# A nanobody against the strand edge and helix of a DUF4160 protein

This site asks a binder to handle two kinds of chemistry side by side. An exposed strand edge offers backbone groups that need well-aligned hydrogen-bonding partners, while the neighboring helix mixes hydrophobic side chains with positively charged arginines. The target is a DUF4160 domain-containing protein from Methylobacteriaceae, and the binder is a nanobody (VHH).

Target sequence: MGYARLPTVLRLGSLRVVIYPADHRPAHVHMIGDGNEAVFILGCPDGPIVLRENRGFAFATVRAIARDLAGHRAHLCESWRHIHG

Starting nanobody: QVQLQESGGGLVQAGGSLRLSCAASGRTSSLSAMGWFRQAPGTEREFVAAIDFRINVLYYADSVKGRFTISIDKAKNTVYLQMNSLKPEDTAVYYCAAEDPNNDDDFYDYWGQGTQVTVSS

The predicted pose of the binder on its target:
């Protein structure tokens, strides 16, 4: 099978948090779900999380996503490091 | 009660820069976020940038990312918006806003009076 599953590293409700193996620095995640996608720079290890791109999510929704994502930053930074070195 | 005072607006040529400031006074210790919105005549108020300083997250509207930078001086309760590479489309009244986490909605509770930014060609 030439088509591997997208590397979901965390689920937040109906949303998938994805780190693509082919992506490059800075460390970031894709939030995918409900027909929408947002990209957050993680700021590993201690910098601010930055919303880089939002395709389709309402602003209130992206703020709620950011709050949830911030609670998982250490795990996501470790996942990025595991995947990309 | 929280009061917000914007400053730093003005007239600038395209390609130029401005730095807006917003000083918060009053009961500021309960604030969780501050940000900037803008409104041009005949349009709805538009989100520009925000910082949630309780969880250390920055937000930028797509139209300004890479050109605008939000920052905060917590000691002065002052948030800044550095606006570089300004375009005529950035012409608007810029409003500072602040969020009190005691409200359950995600809307900003306090607003300044606005400062005019005009970018000429």
């Amino acid at each position: 099978m030439g088509y591997a599953r997208l590397p979901t590293v965390l689920r937040l409700g109906s949303l998938r948090v994805v780190i693509y193996p082919a992506d490059h620095r800075p460390a970031h995640v894709h939030m995918i779900g409900d027909g929408n996608e947002a990209v957050f720079i993680l700021g590993c290890p201690d910098g601010p999380i930055v919303l880089r791109e939002n395709r389709g999510f309402a602003f209130a929704t992206v703020r709620a996503i950011a709050r949830d994502l911030a609670g998982h930053r250490a795990h996501l930074c470790e996942s990025w490091r595991h995947i990309h070195g | 009660q929280v009061q917000l005072q914007e400053s730093g607006g003005g007239l600038v040529q395209a390609g130029g820069s401005l730095r807006l400031s917003c000083a918060a006074s009053g009961r500021t210790s309960s604030l969780s976020a501050m940000g900037w919105f803008r409104q041009a005549p005949g349009t709805e108020r538009e989100f520009v940038a925000a910082i949630d300083f309780r969880i250390n997250v920055l937000y930028y509207a797509d139209s300004v990312k890479g050109r605008f930078t939000i920052s905060i001086d917590k000691a002065k309760n002052t948030v800044y918006l550095q606006m570089n590479s300004l375009k005529p489309e950035d012409t608007a009244v810029y409003y500072c806003a602040a969020e009190d986490p005691n409200n359950d909605d995600d809307f900003y509770d306090y607003w300044g009076q606005g400062t005019q930014v005009t970018v000429s060609s």

Residues are numbered sequentially along each chain, with no antibody numbering scheme. All structures and all effects of substitutions are computed predictions, not measurements.

In the starting model, the binder's CDR2 pairs with the target strand at Ile49 and Leu51 and leans on the helical face running from Phe59 to Ala70. From CDR3, Glu99 and Asp106 reach the target's Arg63. Every substitution is made in the binder, and each variant is compared with the parent sequence, meaning the best design up to that point.

## CDR2 between strand and helix

The variant Asn56→Leu gives a loss in predicted affinity. In the parent sequence, Asn56 rests against the target's Pro48 and makes a backbone hydrogen bond to Ile49. With leucine, no reliable binding arrangement emerges. A branched hydrocarbon may be a poor replacement for a compact polar group where the target's loop enters its strand. Asn56 stays.

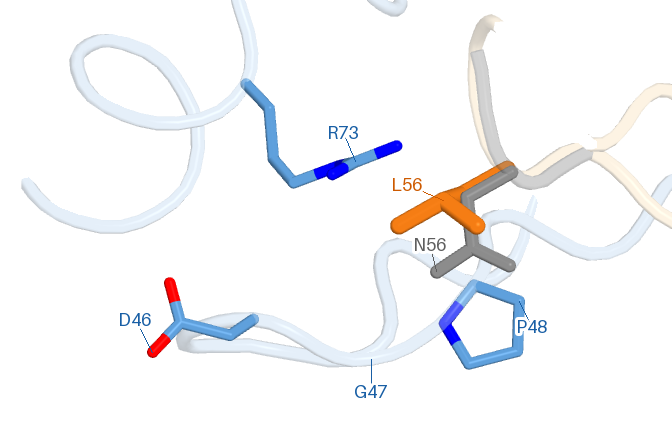
Asn56→Leu near the target's Asp46, Gly47 and Pro48, with the old side chain in gray, the new one in orange and target residues in blue. Here and below, any dashes link polar atoms that lie close in one sampled model; some don't hold up in repeat predictions, and the text doesn't count them.

Predicted binding under Tyr59→Trp is impaired. The binder's Tyr59 bridges strand and helix, touching the target's Leu51, Phe59, Arg63 and Ala66. The tryptophan variant cannot be placed on the target with confidence, which suggests that a fused double ring fits this space poorly. The tyrosine is retained.

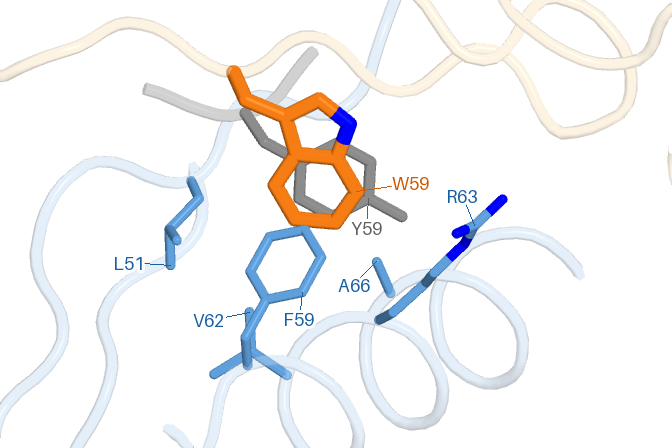
Tyr59→Trp among the target's Leu51, Phe59, Val62, Arg63 and Ala66.

Consider Leu58→Trp, which is predicted to improve binding. Both side chains lie against the target's Pro48 and Val50, and both keep the backbone hydrogen bonds to Ile49 and Leu51. Since the partners are unchanged, the gain plausibly comes from covering them better: a flat indole suits a proline ring and an exposed valine. Trp58 enters the parent sequence.

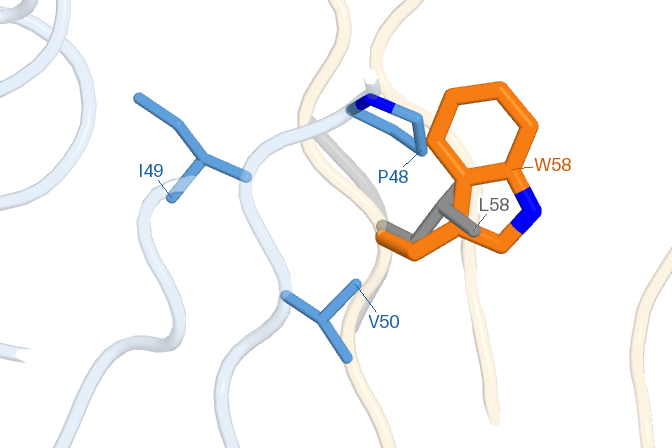
Leu58→Trp beside the target's Pro48, Ile49 and Val50.

Introducing Tyr59→Phe should make binding much weaker, according to the prediction. In the current parent, the tyrosine touches the target's Val62 as well as Leu51, Phe59, Arg63 and Ala66. Removing only its hydroxyl leaves the complex without a dependable geometry. No hydrogen bond is identified for that hydroxyl, so the contacts do not explain the size of the loss. Tyr59 stays.

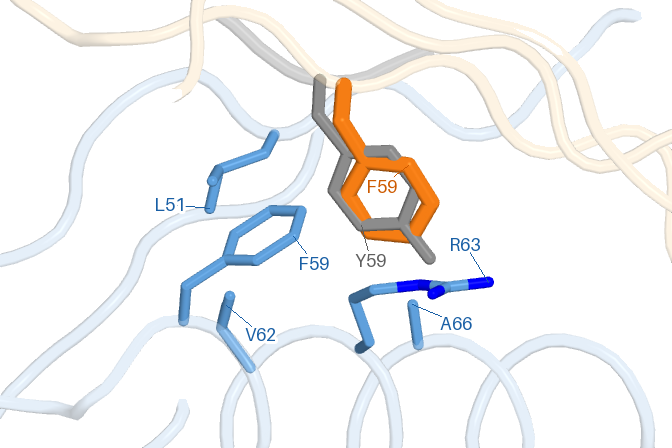
Tyr59→Phe with the target's Leu51, Phe59, Val62, Arg63 and Ala66.

If the binder undergoes Ile55→Trp, its complex is predicted to form far less readily. Isoleucine sits against Arg67 and Ala70 on the target helix, and tryptophan reaches the same residues. The contacts alone therefore give no reason, though a large rigid ring may settle less well on the helix than a compact aliphatic group. The substitution is dropped.

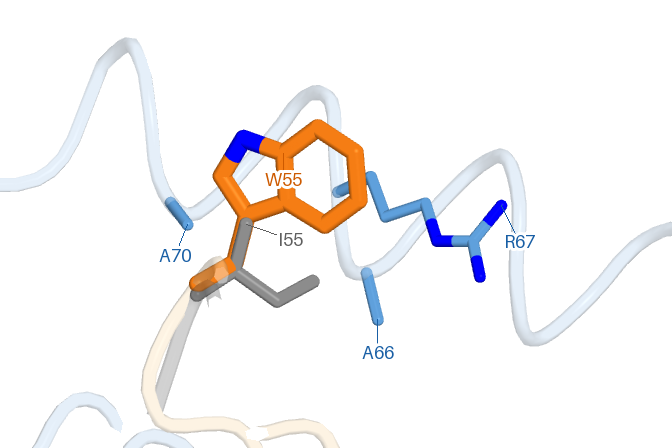
Ile55→Trp beside the target's Ala66, Arg67 and Ala70.

The Val57→Trp variant is expected to bind the target much worse. Val57 tucks between the target's Ile49 and Ala66, and with tryptophan no trustworthy complex is modelled. Side chains alternate faces along a strand, so position 57 points toward the helix while position 58 points away. Crowding on the inward face is the likely problem, and the valine is kept.

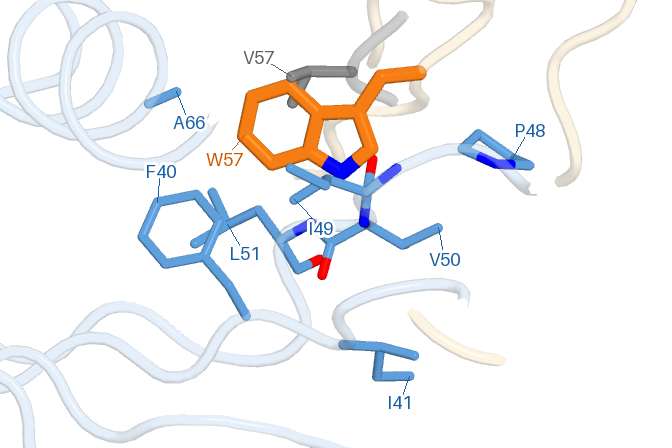
Val57→Trp, laid onto the parent's pose, near the target's Phe40, Ile49, Leu51 and Ala66.

## CDR3 and CDR2 around the target's arginines

The variant Phe107→Glu brings a gain in predicted affinity. This CDR3 position only grazes the target's Arg63, before and after the change, and no salt bridge appears from the glutamate. A negative charge near the arginine-bearing helix could help at a distance, or the loop could settle differently, but the contacts do not decide the matter. Glu107 joins Trp58 in the parent sequence.

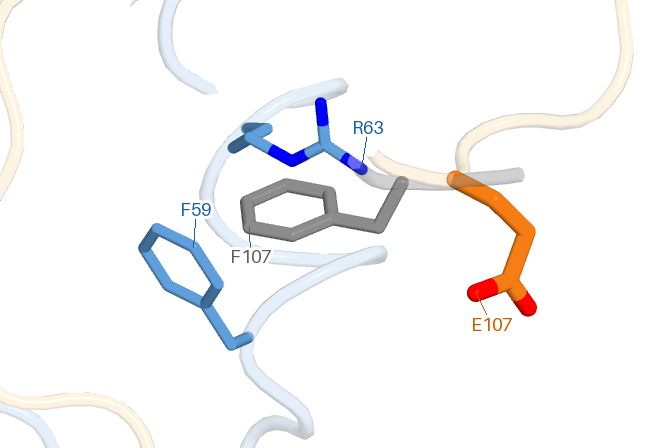
Phe107→Glu near the target's Phe59 and Arg63.

Modelled binding under Tyr59→Arg is severely impaired. The tyrosine's packing across the target's Leu51, Phe59, Val62, Arg63 and Ala66 gives way to an uncertain placement of the whole binder. Arginine presumably lacks the shape for this largely hydrophobic patch, and it would also bring positive charge close to Arg63. The parent is unchanged.

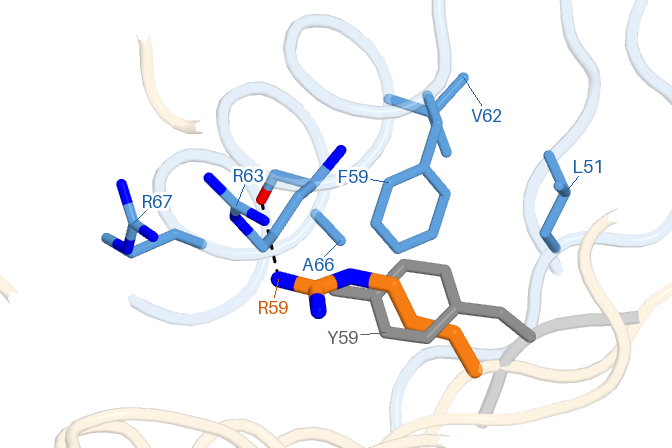
Tyr59→Arg with the target's Leu51, Phe59, Val62, Arg63, Ala66 and Arg67.

Consider Ile55→Tyr, Trp58→Tyr and Glu99→Gly together, which are predicted to worsen binding greatly. Tyr55 keeps contact with the target's Arg67 but loses Ala70. Tyr58 preserves the strand pairing and touches both Pro48 and Val50, whereas Trp58 in this parent's model touches only Pro48. Gly99 gives up the salt bridge to Arg63, and the binder's Asn102 gains a hydrogen bond to Arg67. The lost ion pair and helix packing are both plausible causes, but they cannot be separated here. None of the three substitutions is kept.

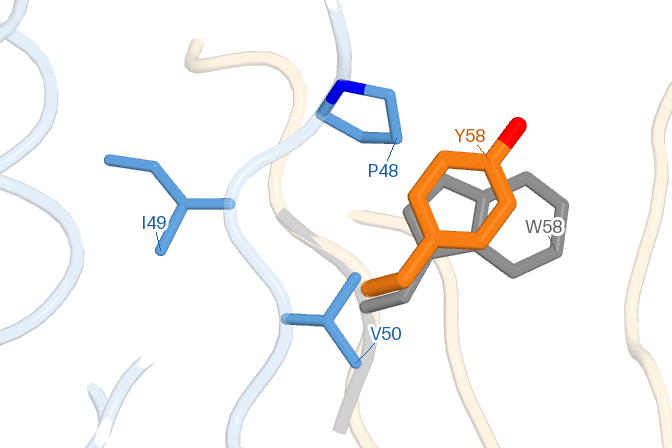
Trp58→Tyr beside the target's Pro48, Ile49 and Val50.

Combining Asn56→Asp, Val57→Ile and Tyr108→Leu is expected to make binding far weaker. In the parent, Asn56 and Val57 meet the target's Pro48, Ile49 and Ala66, while Tyr108 in CDR3 lies against Arg63. The variant has no well-defined bound position. Each change looks modest, but one adds charge near the target's Asp46, one enlarges an inward-facing side chain and one removes a ring from beside an arginine. Any could contribute, and the set is discarded.

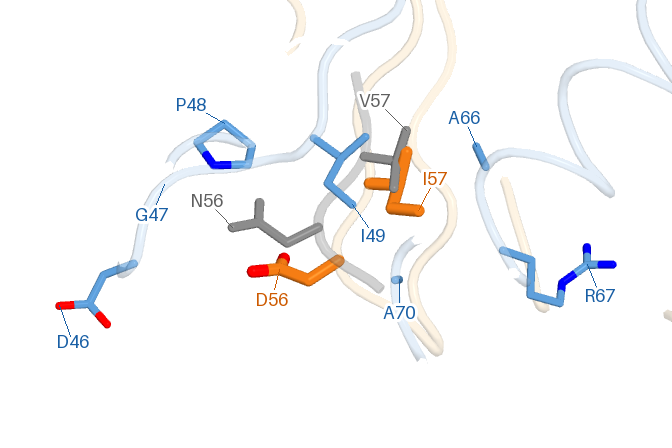
Val57→Ile and Asn56→Asp near the target's Asp46, Pro48, Ile49 and Ala66.

With Val57→Tyr, Trp58→Ile and Asp106→Trp, the complex is predicted to form much less readily. These replace the valine between the target's Ile49 and Ala66, the indole over Pro48, and an aspartate that in this parent forms a salt bridge to Arg67 and a backbone hydrogen bond to Arg63. No convincing complex remains. Bulk at position 57 echoes the earlier tryptophan result, although this variant cannot assign the blame. The parent stands.

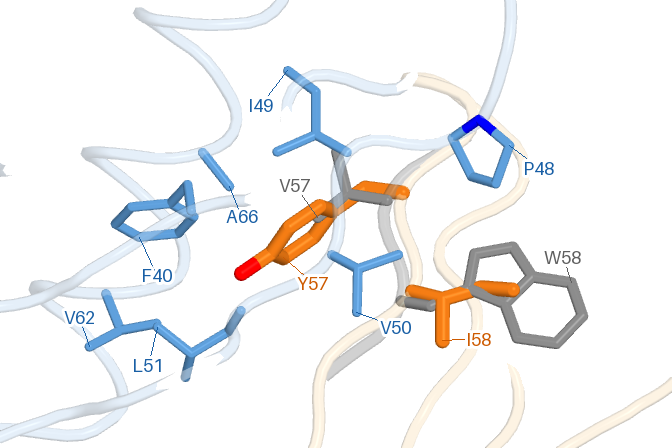
Trp58→Ile and Val57→Tyr near the target's Pro48, Ile49, Val50, Leu51 and Ala66.

The Asp106→Ser variant is predicted to bind the target about as well as the parent. Serine keeps the backbone hydrogen bond to the target's Arg63 and replaces the salt bridge to Arg67 with a neutral hydrogen bond. A small polar group appears sufficient here, even without a charge. With no advantage to the change, Asp106 stays.

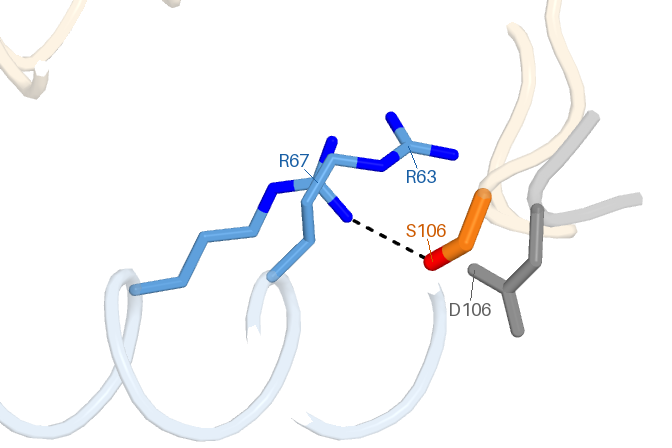
Asp106→Ser with the target's Arg63 and Arg67.

## The CDR2 side chains at positions 56 and 59

The variant Tyr59→Asn shows a large loss in predicted affinity. Asparagine offers hydrogen-bonding groups but is probably too short to span the target's Leu51 and the helix as tyrosine does, and the binder's placement becomes unreliable. Polarity without the ring seems no more adequate than the ring without its hydroxyl. Tyr59 is retained.

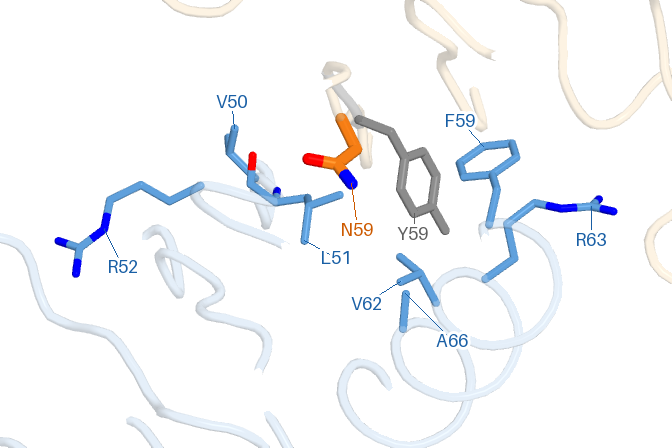
Tyr59→Asn, laid onto the parent's pose, near the target's Leu51, Phe59, Val62, Arg63 and Ala66.

Computed binding under Asn56→Gly is strongly impaired. The backbone hydrogen bond to the target's Ile49 survives, but the packing against Pro48 disappears with the side chain. Glycine may also loosen the CDR2 turn. Since leucine fares poorly too, the position seems to need asparagine's particular size and polarity, and it remains in the parent.

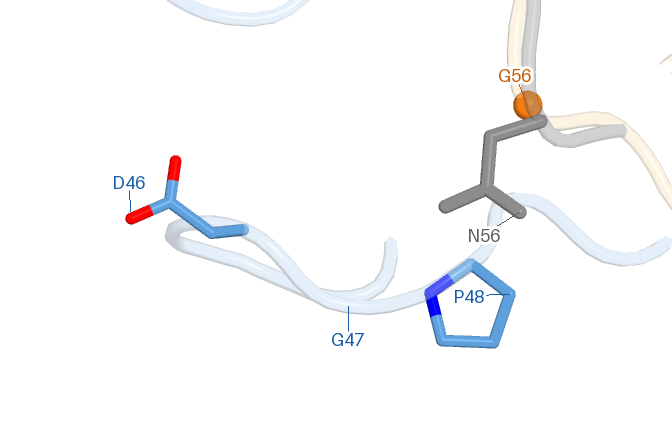
Asn56→Gly near the target's Asp46, Gly47 and Pro48.

Consider Tyr59→Val, which is expected to worsen binding sharply. Valine is hydrophobic, but its short branches are unlikely to cover the target surface from Leu51 across to Arg63 and Ala66, and the model finds no secure fit. Larger, smaller, polar and charged replacements all fall short, pointing to a need for the whole phenol group. The tyrosine stays.

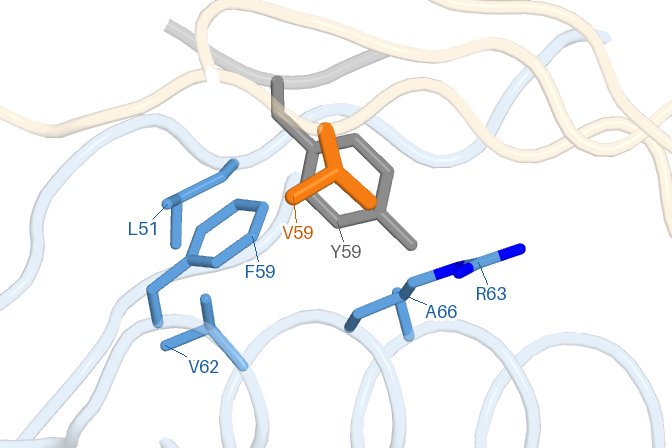
Tyr59→Val among the target's Leu51, Phe59, Val62, Arg63 and Ala66.

## The CDR3 loop and the surrounding contacts

Adding Pro101→Ile, Asp104→Thr and Asp105→Gly to the binder should, by prediction, make binding tighter. None of these CDR3 positions holds a consistent contact with the target, before or after. Elsewhere, the binder's framework Asp62 now meets the target's Glu53, and Tyr108 reaches the target's Phe59. Removing a proline and two neighboring negative charges may let the loop, and with it the nanobody, seat differently. No single substitution can take the credit, and all three enter the parent sequence.

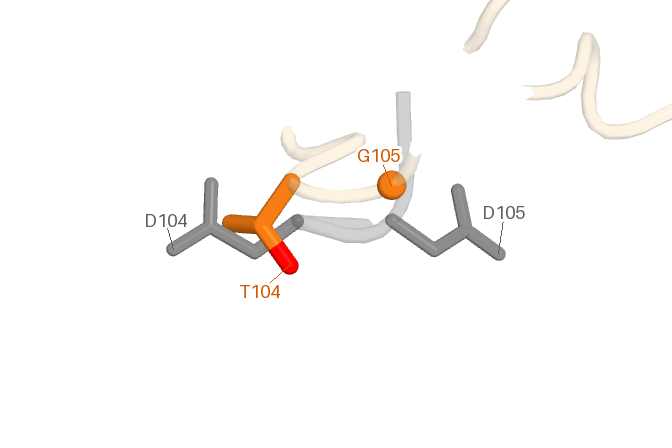
Asp105→Gly and Asp104→Thr, with no target residue close enough to be drawn.

If the binder takes on Ser30→Arg, Trp58→Ile and Glu99→Ile, the modelled complex forms far less readily. Ser30 in CDR1 has no stable target partner, but Trp58 covers the target's Pro48 and Val50, and Glu99 pairs with Arg63. The variant yields no credible docked structure. Losing the indole and the salt bridge is the likelier explanation, though neither is isolated. The set is not carried forward.

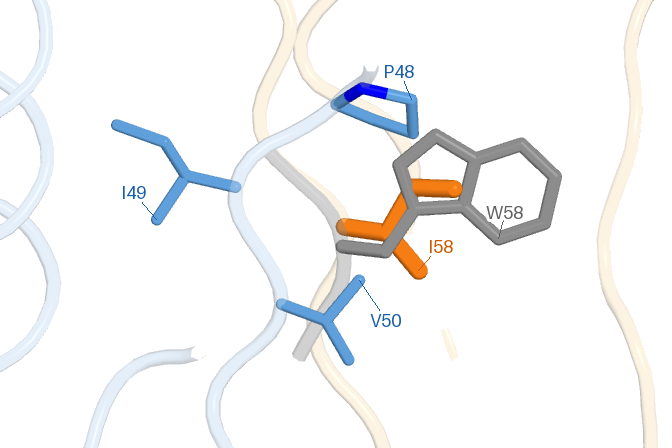
Trp58→Ile beside the target's Pro48, Ile49 and Val50.

The Tyr108→Arg variant is predicted to bind much worse. Tyr108 packs against the target's Phe59 and Arg63, whereas arginine puts a positive charge next to Arg63. Other contacts also disappear: the binder's Phe37 leaves the target's Phe59, Trp58 leaves Val50, and Asp62 leaves Glu53. Repulsion and lost ring packing probably shift the binder as a whole. Tyr108 is kept.

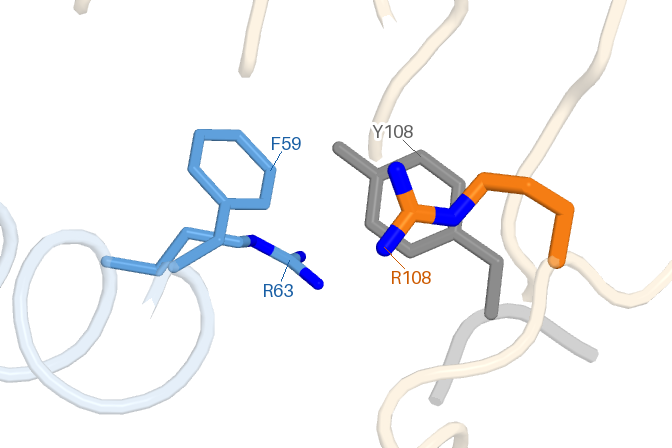
Tyr108→Arg with the target's Phe59 and Arg63.

## The assembled interface

The best design carries Leu58→Trp, Pro101→Ile, Asp104→Thr, Asp105→Gly and Phe107→Glu. Its predicted binding is far better than that of the starting nanobody, and its interface is modelled with confidence.

Final nanobody: QVQLQESGGGLVQAGGSLRLSCAASGRTSSLSAMGWFRQAPGTEREFVAAIDFRINVWYYADSVKGRFTISIDKAKNTVYLQMNSLKPEDTAVYYCAAEDINNTGDEYDYWGQGTQVTVSS

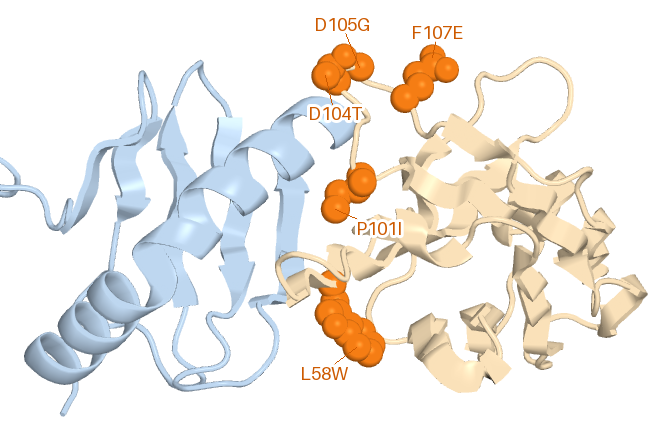
The whole final complex, with the target in pale blue, the binder in pale orange and the side chains that differ from the start as orange spheres.

## What this target wants

The predictions favor a CDR2 strand whose backbone pairs with the target's Ile49 and Leu51, with a distinct side chain at each step. They favor compact, aliphatic Ile55 against the target's Arg67 and Ala70, polar Asn56 beside Pro48, and small Val57 between Ile49 and Ala66. Position 58 benefits from a broad tryptophan ring over Pro48 and Val50. Position 59 prefers tyrosine to every alternative tried, including phenylalanine.

On the helix, the favored design surrounds the target's Phe59 with the binder's Phe37, Phe47, Tyr59 and Tyr108. It meets Arg63 with the Glu99 salt bridge, the Tyr108 ring and the backbone of position 106, where aspartate and serine score alike. Glu99 is changed only in combinations, so its individual worth is less certain. The predictions also favor glutamate at 107 and the Ile101, Thr104 and Gly105 set, apparently through indirect effects. That set removes acids, so there is no simple rule that more negative charge helps.

The predictions argue against bulky rings at binder positions 55 and 57, replacing Asn56 or Tyr59, and placing positive charge near the target's Arg63. The binder's Arg54 still lies close to the target's Arg67, a like-charge pairing that none of these variants tests.